Q: The target is the bacterial UPF0102 protein A3D19_03615: MNQKDVGRLGETIARRYVEHHGYKIIHTNWHCHWGELDIVGSKQKRLYFFEVKTRQTDVLDSVSHHKLKHLFRTIQFYLKKYHHSFENFQVDFIGVELKHDAPKIIHLENVLEERI

The starting design is a 92-residue minibinder: MTVEELIKEIRELFENAKSLNDQFQFLGKALDFLAEYENDPEAKRKLLEALEEMLEIAEEKAKKAGDESSYSYQFFKRMSQIIKLLIRVAKR

Predicted starting complex, target first:
Amino acid sequence: MNQKDVGRLGETIARRYVEHHGYKIIHTNWHCHWGELDIVGSKQKRLYFFEVKTRQTDVLDSVSHHKLKHLFRTIQFYLKKYHHSFENFQVDFIGVELKHDAPKIIHLENVLEERI
Amino acid sequence: MTVEELIKEIRELFENAKSLNDQFQFLGKALDFLAEYENDPEAKRKLLEALEEMLEIAEEKAKKAGDESSYSYQFFKRMSQIIKLLIRVAKR
Repeated sequence: MNQKDVGRLGETIARRYVEHHGYKIIHTNWHCHWGELDIVGSKQKRLYFFEVKTRQTDVLDSVSHHKLKHLFRTIQFYLKKYHHSFENFQVDFIGVELKHDAPKIIHLENVLEERI
Repeated sequence: MTVEELIKEIRELFENAKSLNDQFQFLGKALDFLAEYENDPEAKRKLLEALEEMLEIAEEKAKKAGDESSYSYQFFKRMSQIIKLLIRVAKR
């Protein structure tokens, strides 16, 4: 399976995960000049930006400085474009590790919040 | 531009930030620094020192604002979260 097909499958799996956990999907694969947002969802009036990573190893440690900068620039543009005055948004990472039997999903909630 | 001058610019962005847009400009400048100096441990250490100082300031200002629904509390809480993310990224 080539890298493009792996990414598409991972995003599909992540979308199903997000819907199963009660989030309402607003946009998928939203683009602007600065970059893209994989999944934009909402739950209980909170806005969620889900970044999907489809890798077989090291799912959550590989986000480059440039990727983070572009992600937050893209989020800023999204919030302004849709007139979201939300002080109440969060950024989650969803890691999808493809396996022979079933995908392994790792949901890192709220990367802006330090967990104990 | 020198490491010291770049860190001074990052501090000024923190000190002068008044909006979400300003906070994202601060985040972006710090990430640019980390990308430029990713193979320079001494430069990263100097930024980390500055970030830890700024985190203390942001956390104190959030605490003094008190009311979790206030703009001031939300603003400084978000700045603290951004700085914590930057510290984690710098330590990678």

Where do they meet?

A: Binder helix 2 lies against the target's helical H65, L68, K69, F72 and Q76. Binder helix 4 also touches target H65 and F72, and reaches the loop from V111 to E114. Every structure and outcome here is computed, and none comes from an assay.

Q: The first candidate substitutes L27→F/K77→R/R88→K in the binder. L27 touches target F72, K77 has no steady partner, and R88 hydrogen-bonds to the target's V111 backbone. What happens?

A: Predicted affinity is lower, and the binding mode is uncertain. Lysine may replace arginine's hydrogen bond poorly, but no substitution is isolated.

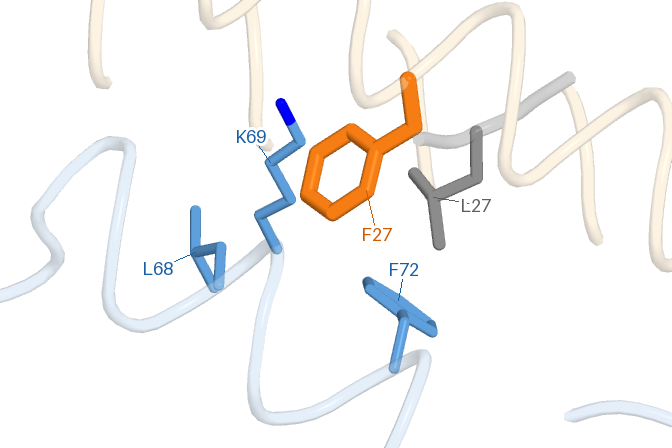
L27→F near target L68, K69 and F72, with the old side chain gray, the new one orange and target residues blue. Here and below, any dashes link polar atoms that lie close in one sampled model; the description keeps to bonds found in a majority of the models.

Q: What about A35→R/R78→K/R92→K? A35 touches target H65, R78 grazes target E87, and R92, just past helix 4, hydrogen-bonds to the target's V63 backbone.

A: This gives lower predicted affinity and no reliable placement. Crowding at position 35 or losing R92's bond could contribute.

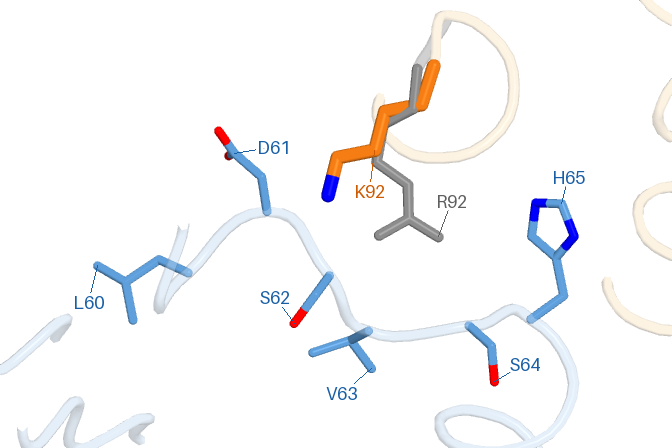
R92→K beside target L60 through H65, overlaid on the earlier pose.

Q: And V89→L alone? This helix 4 valine rests against target H65.

A: Predicted affinity is lower. Leucine's contacts cannot be established, though its extra length may fit poorly.

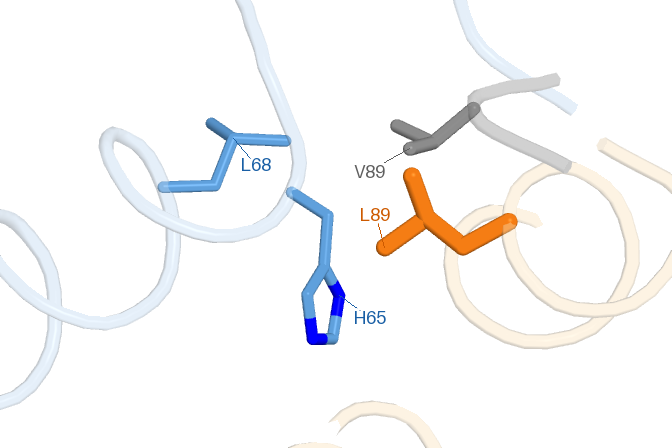
V89→L beside target H65 and L68.

Q: How does E56→K/I83→L/V89→A fare? Of these, only V89 steadily touches the target, at H65.

A: It comes out lower in predicted affinity, without a trustworthy arrangement. Alanine might sacrifice valine's packing, or the other substitutions might disturb the binder itself.

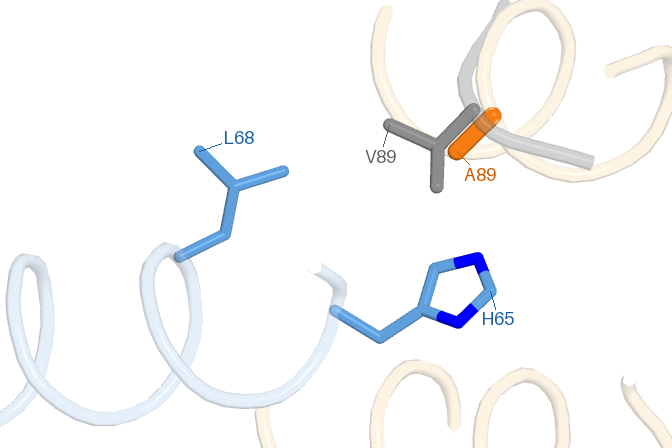
V89→A near target H65 and L68, overlaid on the earlier pose.

Q: Take A35→V/K84→R/R92→A. The original residues meet target H65, E114 and the V63 backbone, respectively.

A: Predicted affinity is lower, and the complex is poorly defined. Alanine cannot supply arginine's side-chain hydrogen bonds, which is one possible cause.

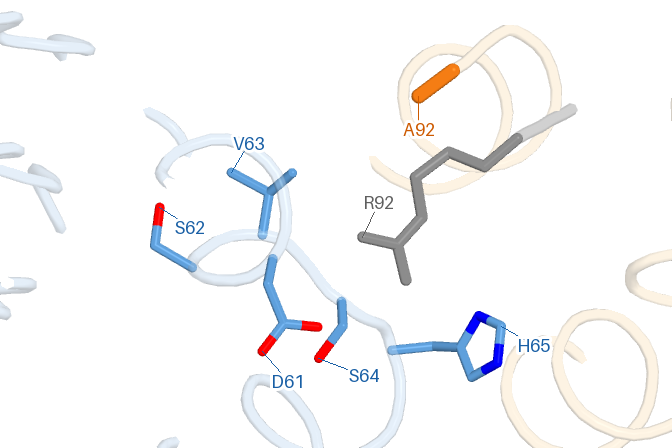
R92→A beside target D61 through H65.

Q: What does V89→Y do to the valine's contact with target H65?

A: Tyrosine lowers predicted affinity and leaves the docking unresolved. Together with leucine, it suggests little room for a larger residue. The starting design remains the incumbent, the best so far.

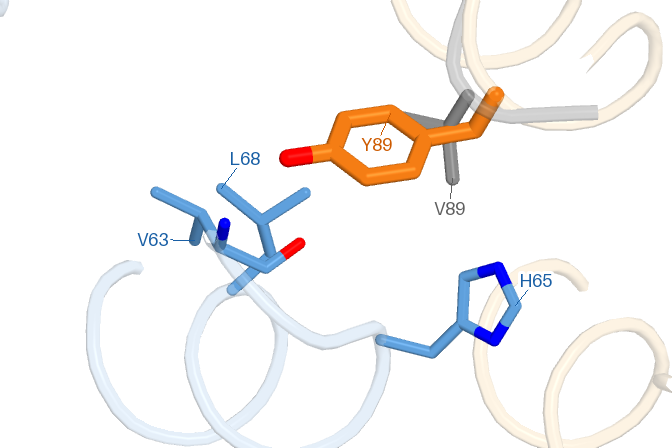
V89→Y near target V63, H65 and L68, overlaid on the earlier pose.

Q: Consider L85→F in helix 4, where leucine touches target F72 and L112.

A: Predicted affinity is much higher, and this becomes the incumbent. F85 keeps both partners and adds target L60, L68 and V111, so its broad ring probably fills a hydrophobic pocket that leucine only partly occupies. Elsewhere, binder F24 gains target I75, while target H65 loses binder L31 and gains a backbone hydrogen bond with binder L34.

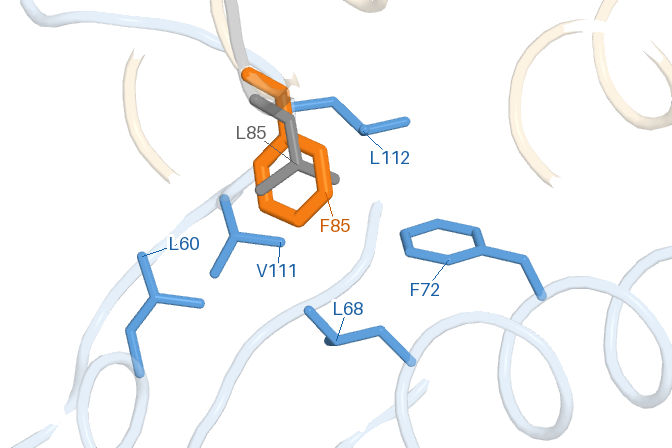
L85→F among target L60, L68, F72, V111 and L112.

Q: What about L20→M/N21→D/A35→G, all in helix 2? In the incumbent, L20 touches target F89, N21 hydrogen-bonds to target Q76 and touches K80, and A35 grazes target H65 and H66.

A: Predicted affinity is higher, so all three carry forward. D21 keeps its partners and adds a salt bridge to target K80. M20 still touches target F89 and G35 grazes H65, while binder L34 loses its backbone bond. The charge pairing is a plausible cause, though it is not tested separately.

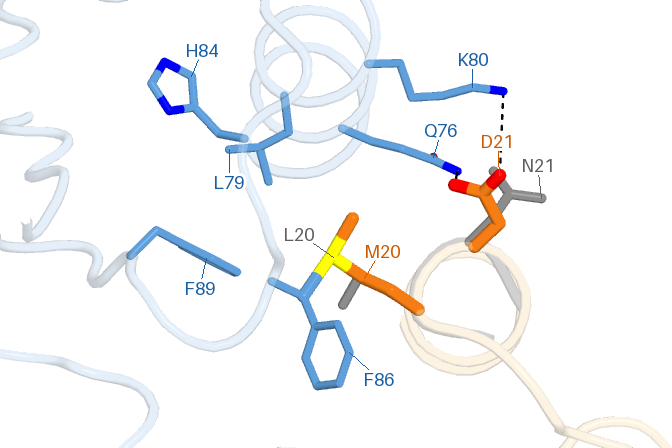
N21→D/L20→M near target Q76, K80, F86 and F89.

Q: How does Q81→D fare? The glutamine lies against target L112.

A: The result is lower predicted affinity. The shorter aspartate hardly reaches L112, and its charge probably sits badly near target E113.

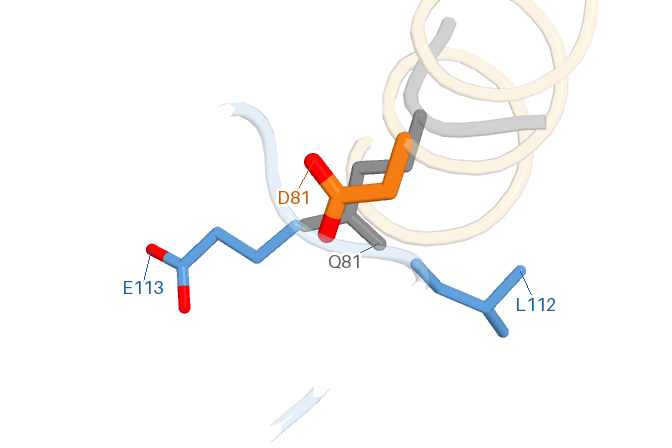
Q81→D beside target L112 and E113.

Q: And L34→Y, where leucine leans on target H65?

A: Predicted affinity is lower. Tyrosine touches the same histidine and gains no partner, so the contacts do not explain the drop.

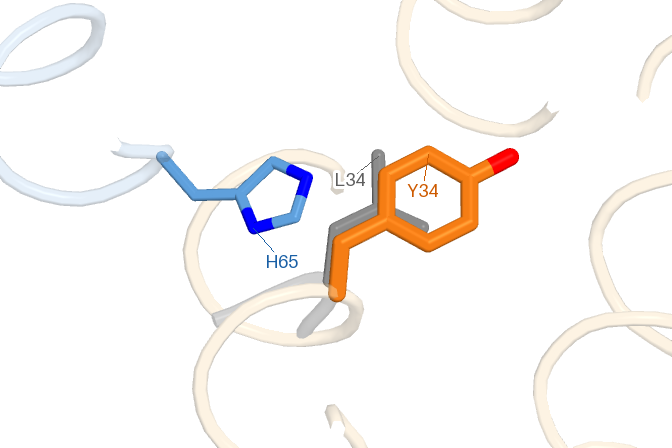
L34→Y beside target H65.

Q: Consider L31→T/G35→H/Q74→H. L31 sits against target L68 and K69, G35 skims target H65, and Q74 has no steady contact.

A: Predicted affinity is far lower, with no dependable binding geometry. Small, polar threonine may give up hydrophobic packing, and histidine may crowd position 35.

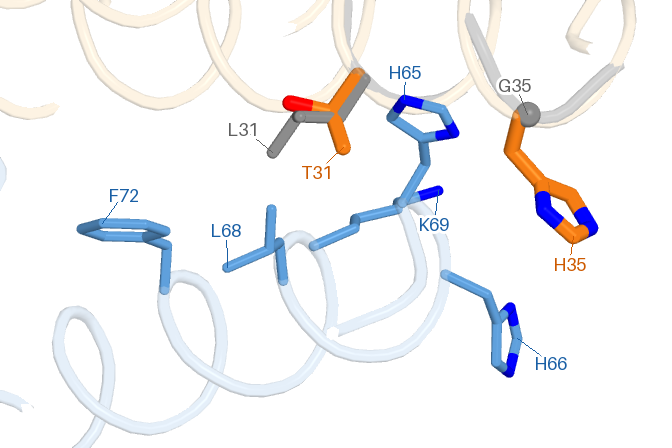
L31→T/G35→H near target H65, L68, K69 and F72, overlaid on the earlier pose.

Q: What happens with Y71→K/Q81→A/F85→I? Y71 has no steady partner, Q81 touches target L112, and F85 occupies the hydrophobic pocket.

A: Much lower affinity is predicted. I85 touches target F72, L112 and E113 but loses L60, L68 and V111. A81 only brushes target E113, and K71 finds no partner. Among other shifts, binder K84 loses its salt bridge to target E114. The emptier pocket is the likeliest cause, given the earlier leucine comparison.

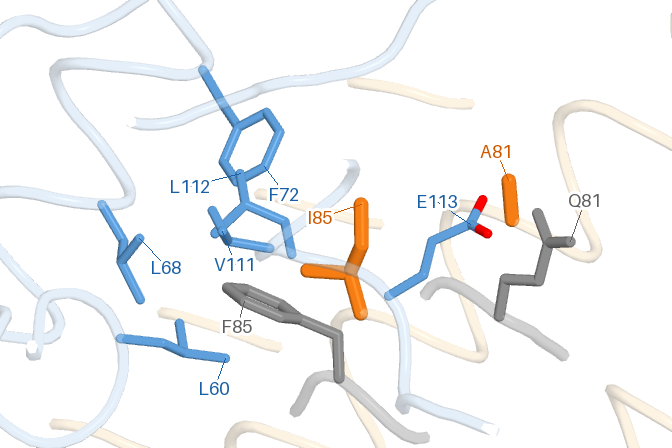
F85→I/Q81→A near target L60, L68, F72, V111 and L112.

Q: Take F24→I/G35→N/K84→R. F24 spans target F72, I75, Q76, L79 and F89, G35 grazes target H65, and K84 forms a salt bridge with target E114.

A: This candidate is far lower in predicted affinity. I24 loses target I75 and L79, whereas R84 keeps the salt bridge and N35 settles against target H65. Losing the ring's reach probably matters, although the substitutions are not separated.

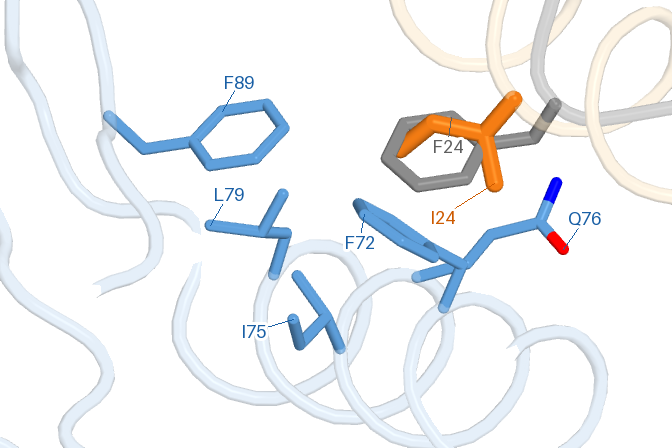
F24→I against target F72, I75, Q76, L79 and F89.

Q: How about Q23→F/L31→F/R88→M? Q23 has no steady partner, L31 touches target L68 and K69, and R88 bonds to the target's V111 backbone.

A: Predicted affinity is lower. F23 reaches target F86, F31 adds F72, and M88 touches L60. However, R88's hydrogen bond disappears and binder F24 loses target I75, which may outweigh the added packing.

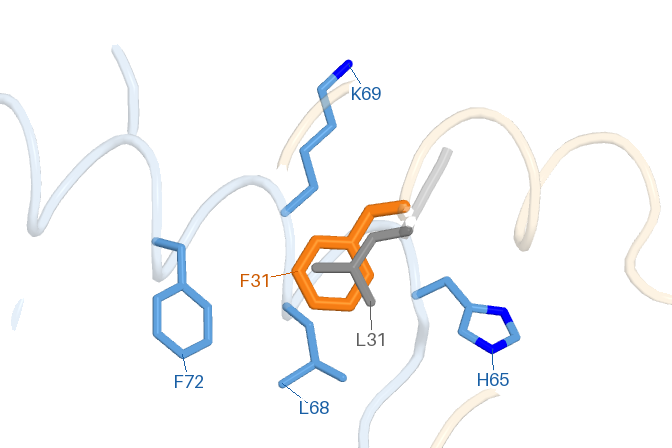
L31→F near target H65, L68, K69 and F72.

Q: And K84→E/V89→M/R92→M? K84 pairs with target E114, V89 now touches target L68, and R92 bonds to the target's L60 and V63 backbone.

A: Predicted affinity is much lower, and the binder's position is uncertain. E84 would face a like charge, M89 may be too long, and M92 cannot donate arginine's hydrogen bonds. Any of these could contribute.

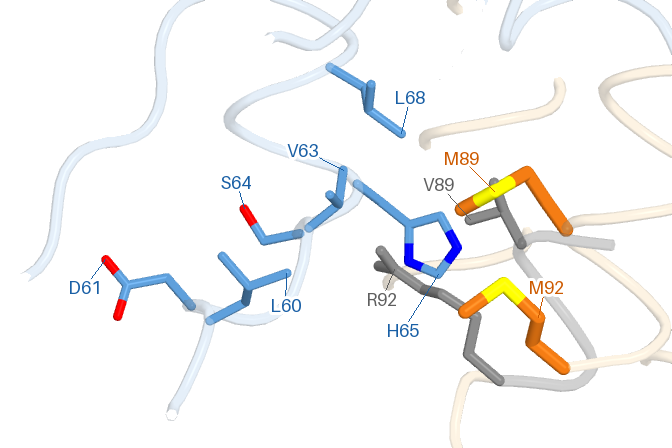
R92→M/V89→M near target L60, V63, H65 and L68.

Q: What does Y71→F do? The tyrosine has no steady target contact.

A: Predicted affinity is essentially unchanged, so the incumbent stays. F71 touches target F86 while binder D21 loses its packing against target K80, perhaps an even trade.

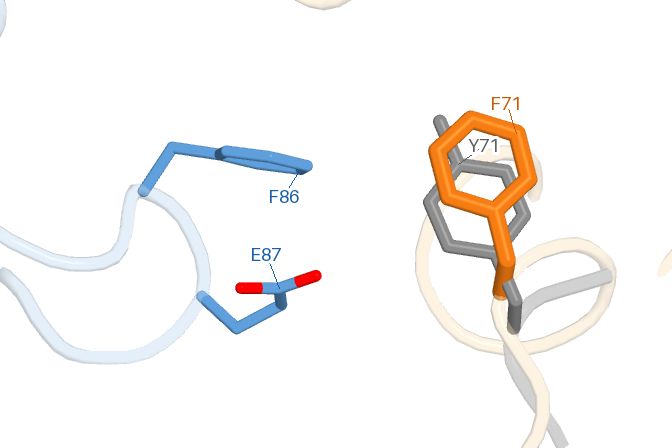
Y71→F near target F86 and E87.

Q: Consider Q74→K/R78→W/I82→F along helix 4. Q74 and I82 lack steady partners, and R78 only skims target E87 and F89.

A: Predicted affinity is higher, and all three are kept. W78 lies against target E87, F89 and L112 and hydrogen-bonds to the E87 backbone. K74 touches target E87, F82 touches L112, and binder R88 gains a bond to the target's E113 backbone. The two aromatics probably extend the hydrophobic interface, but none of the three can take sole credit.

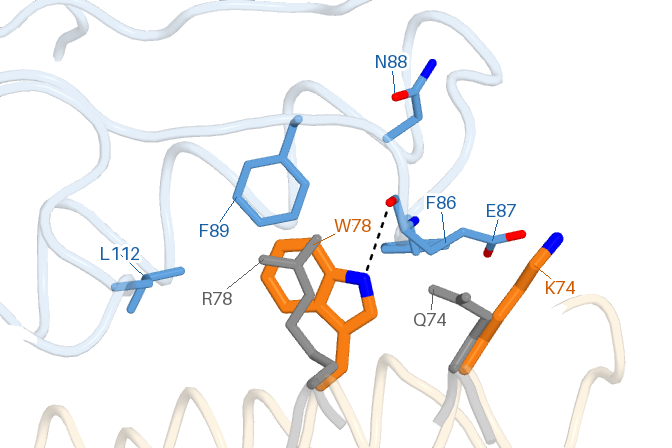
R78→W/Q74→K near target F86, E87, F89 and L112.

Q: Which design is best overall?

A: The one carrying L20→M/N21→D/A35→G/Q74→K/R78→W/I82→F/L85→F. Its predicted affinity is far higher than the start's, and its interface is modelled with confidence.

Its sequence is: MTVEELIKEIRELFENAKSMDDQFQFLGKALDFLGEYENDPEAKRKLLEALEEMLEIAEEKAKKAGDESSYSYKFFKWMSQFIKFLIRVAKR

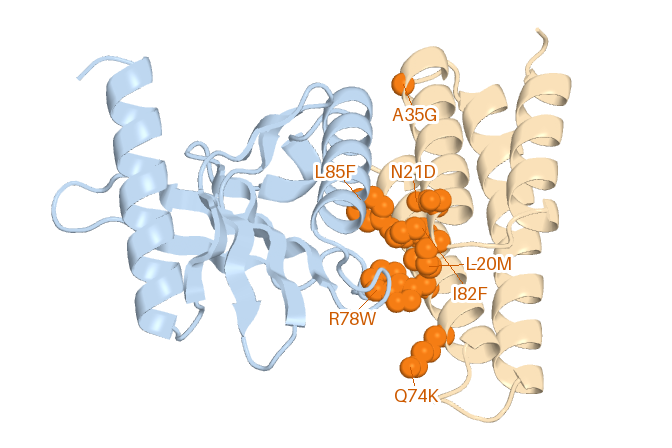
The final complex, with the target pale blue, the binder pale orange and side chains that differ from the start as orange spheres.

Q: What does this target want from a binder?

A: The predictions favor an aromatic center. The clearest evidence is for binder F85, in the pocket formed by target L60, L68, F72, V111 and L112. Grouped substitutions also support binder F24 across target F72, I75 and L79, and binder W78 and F82 against target L112. Binder L27 and L31 supply aliphatic packing alongside.

Around that center, the favored design matches charges: binder D21 with target K80, D32 with K69, and K84 with E114. Binder R88 and R92 hydrogen-bond to the target's backbone, and every candidate replacing either has lower predicted affinity, though always with other substitutions present.

The predictions argue against enlarging binder V89, placing tyrosine at 34 or aspartate at 81, and using smaller aliphatic residues at 85 or, less certainly, 24. They favor filling the hydrophobic surface while keeping the polar contacts around it.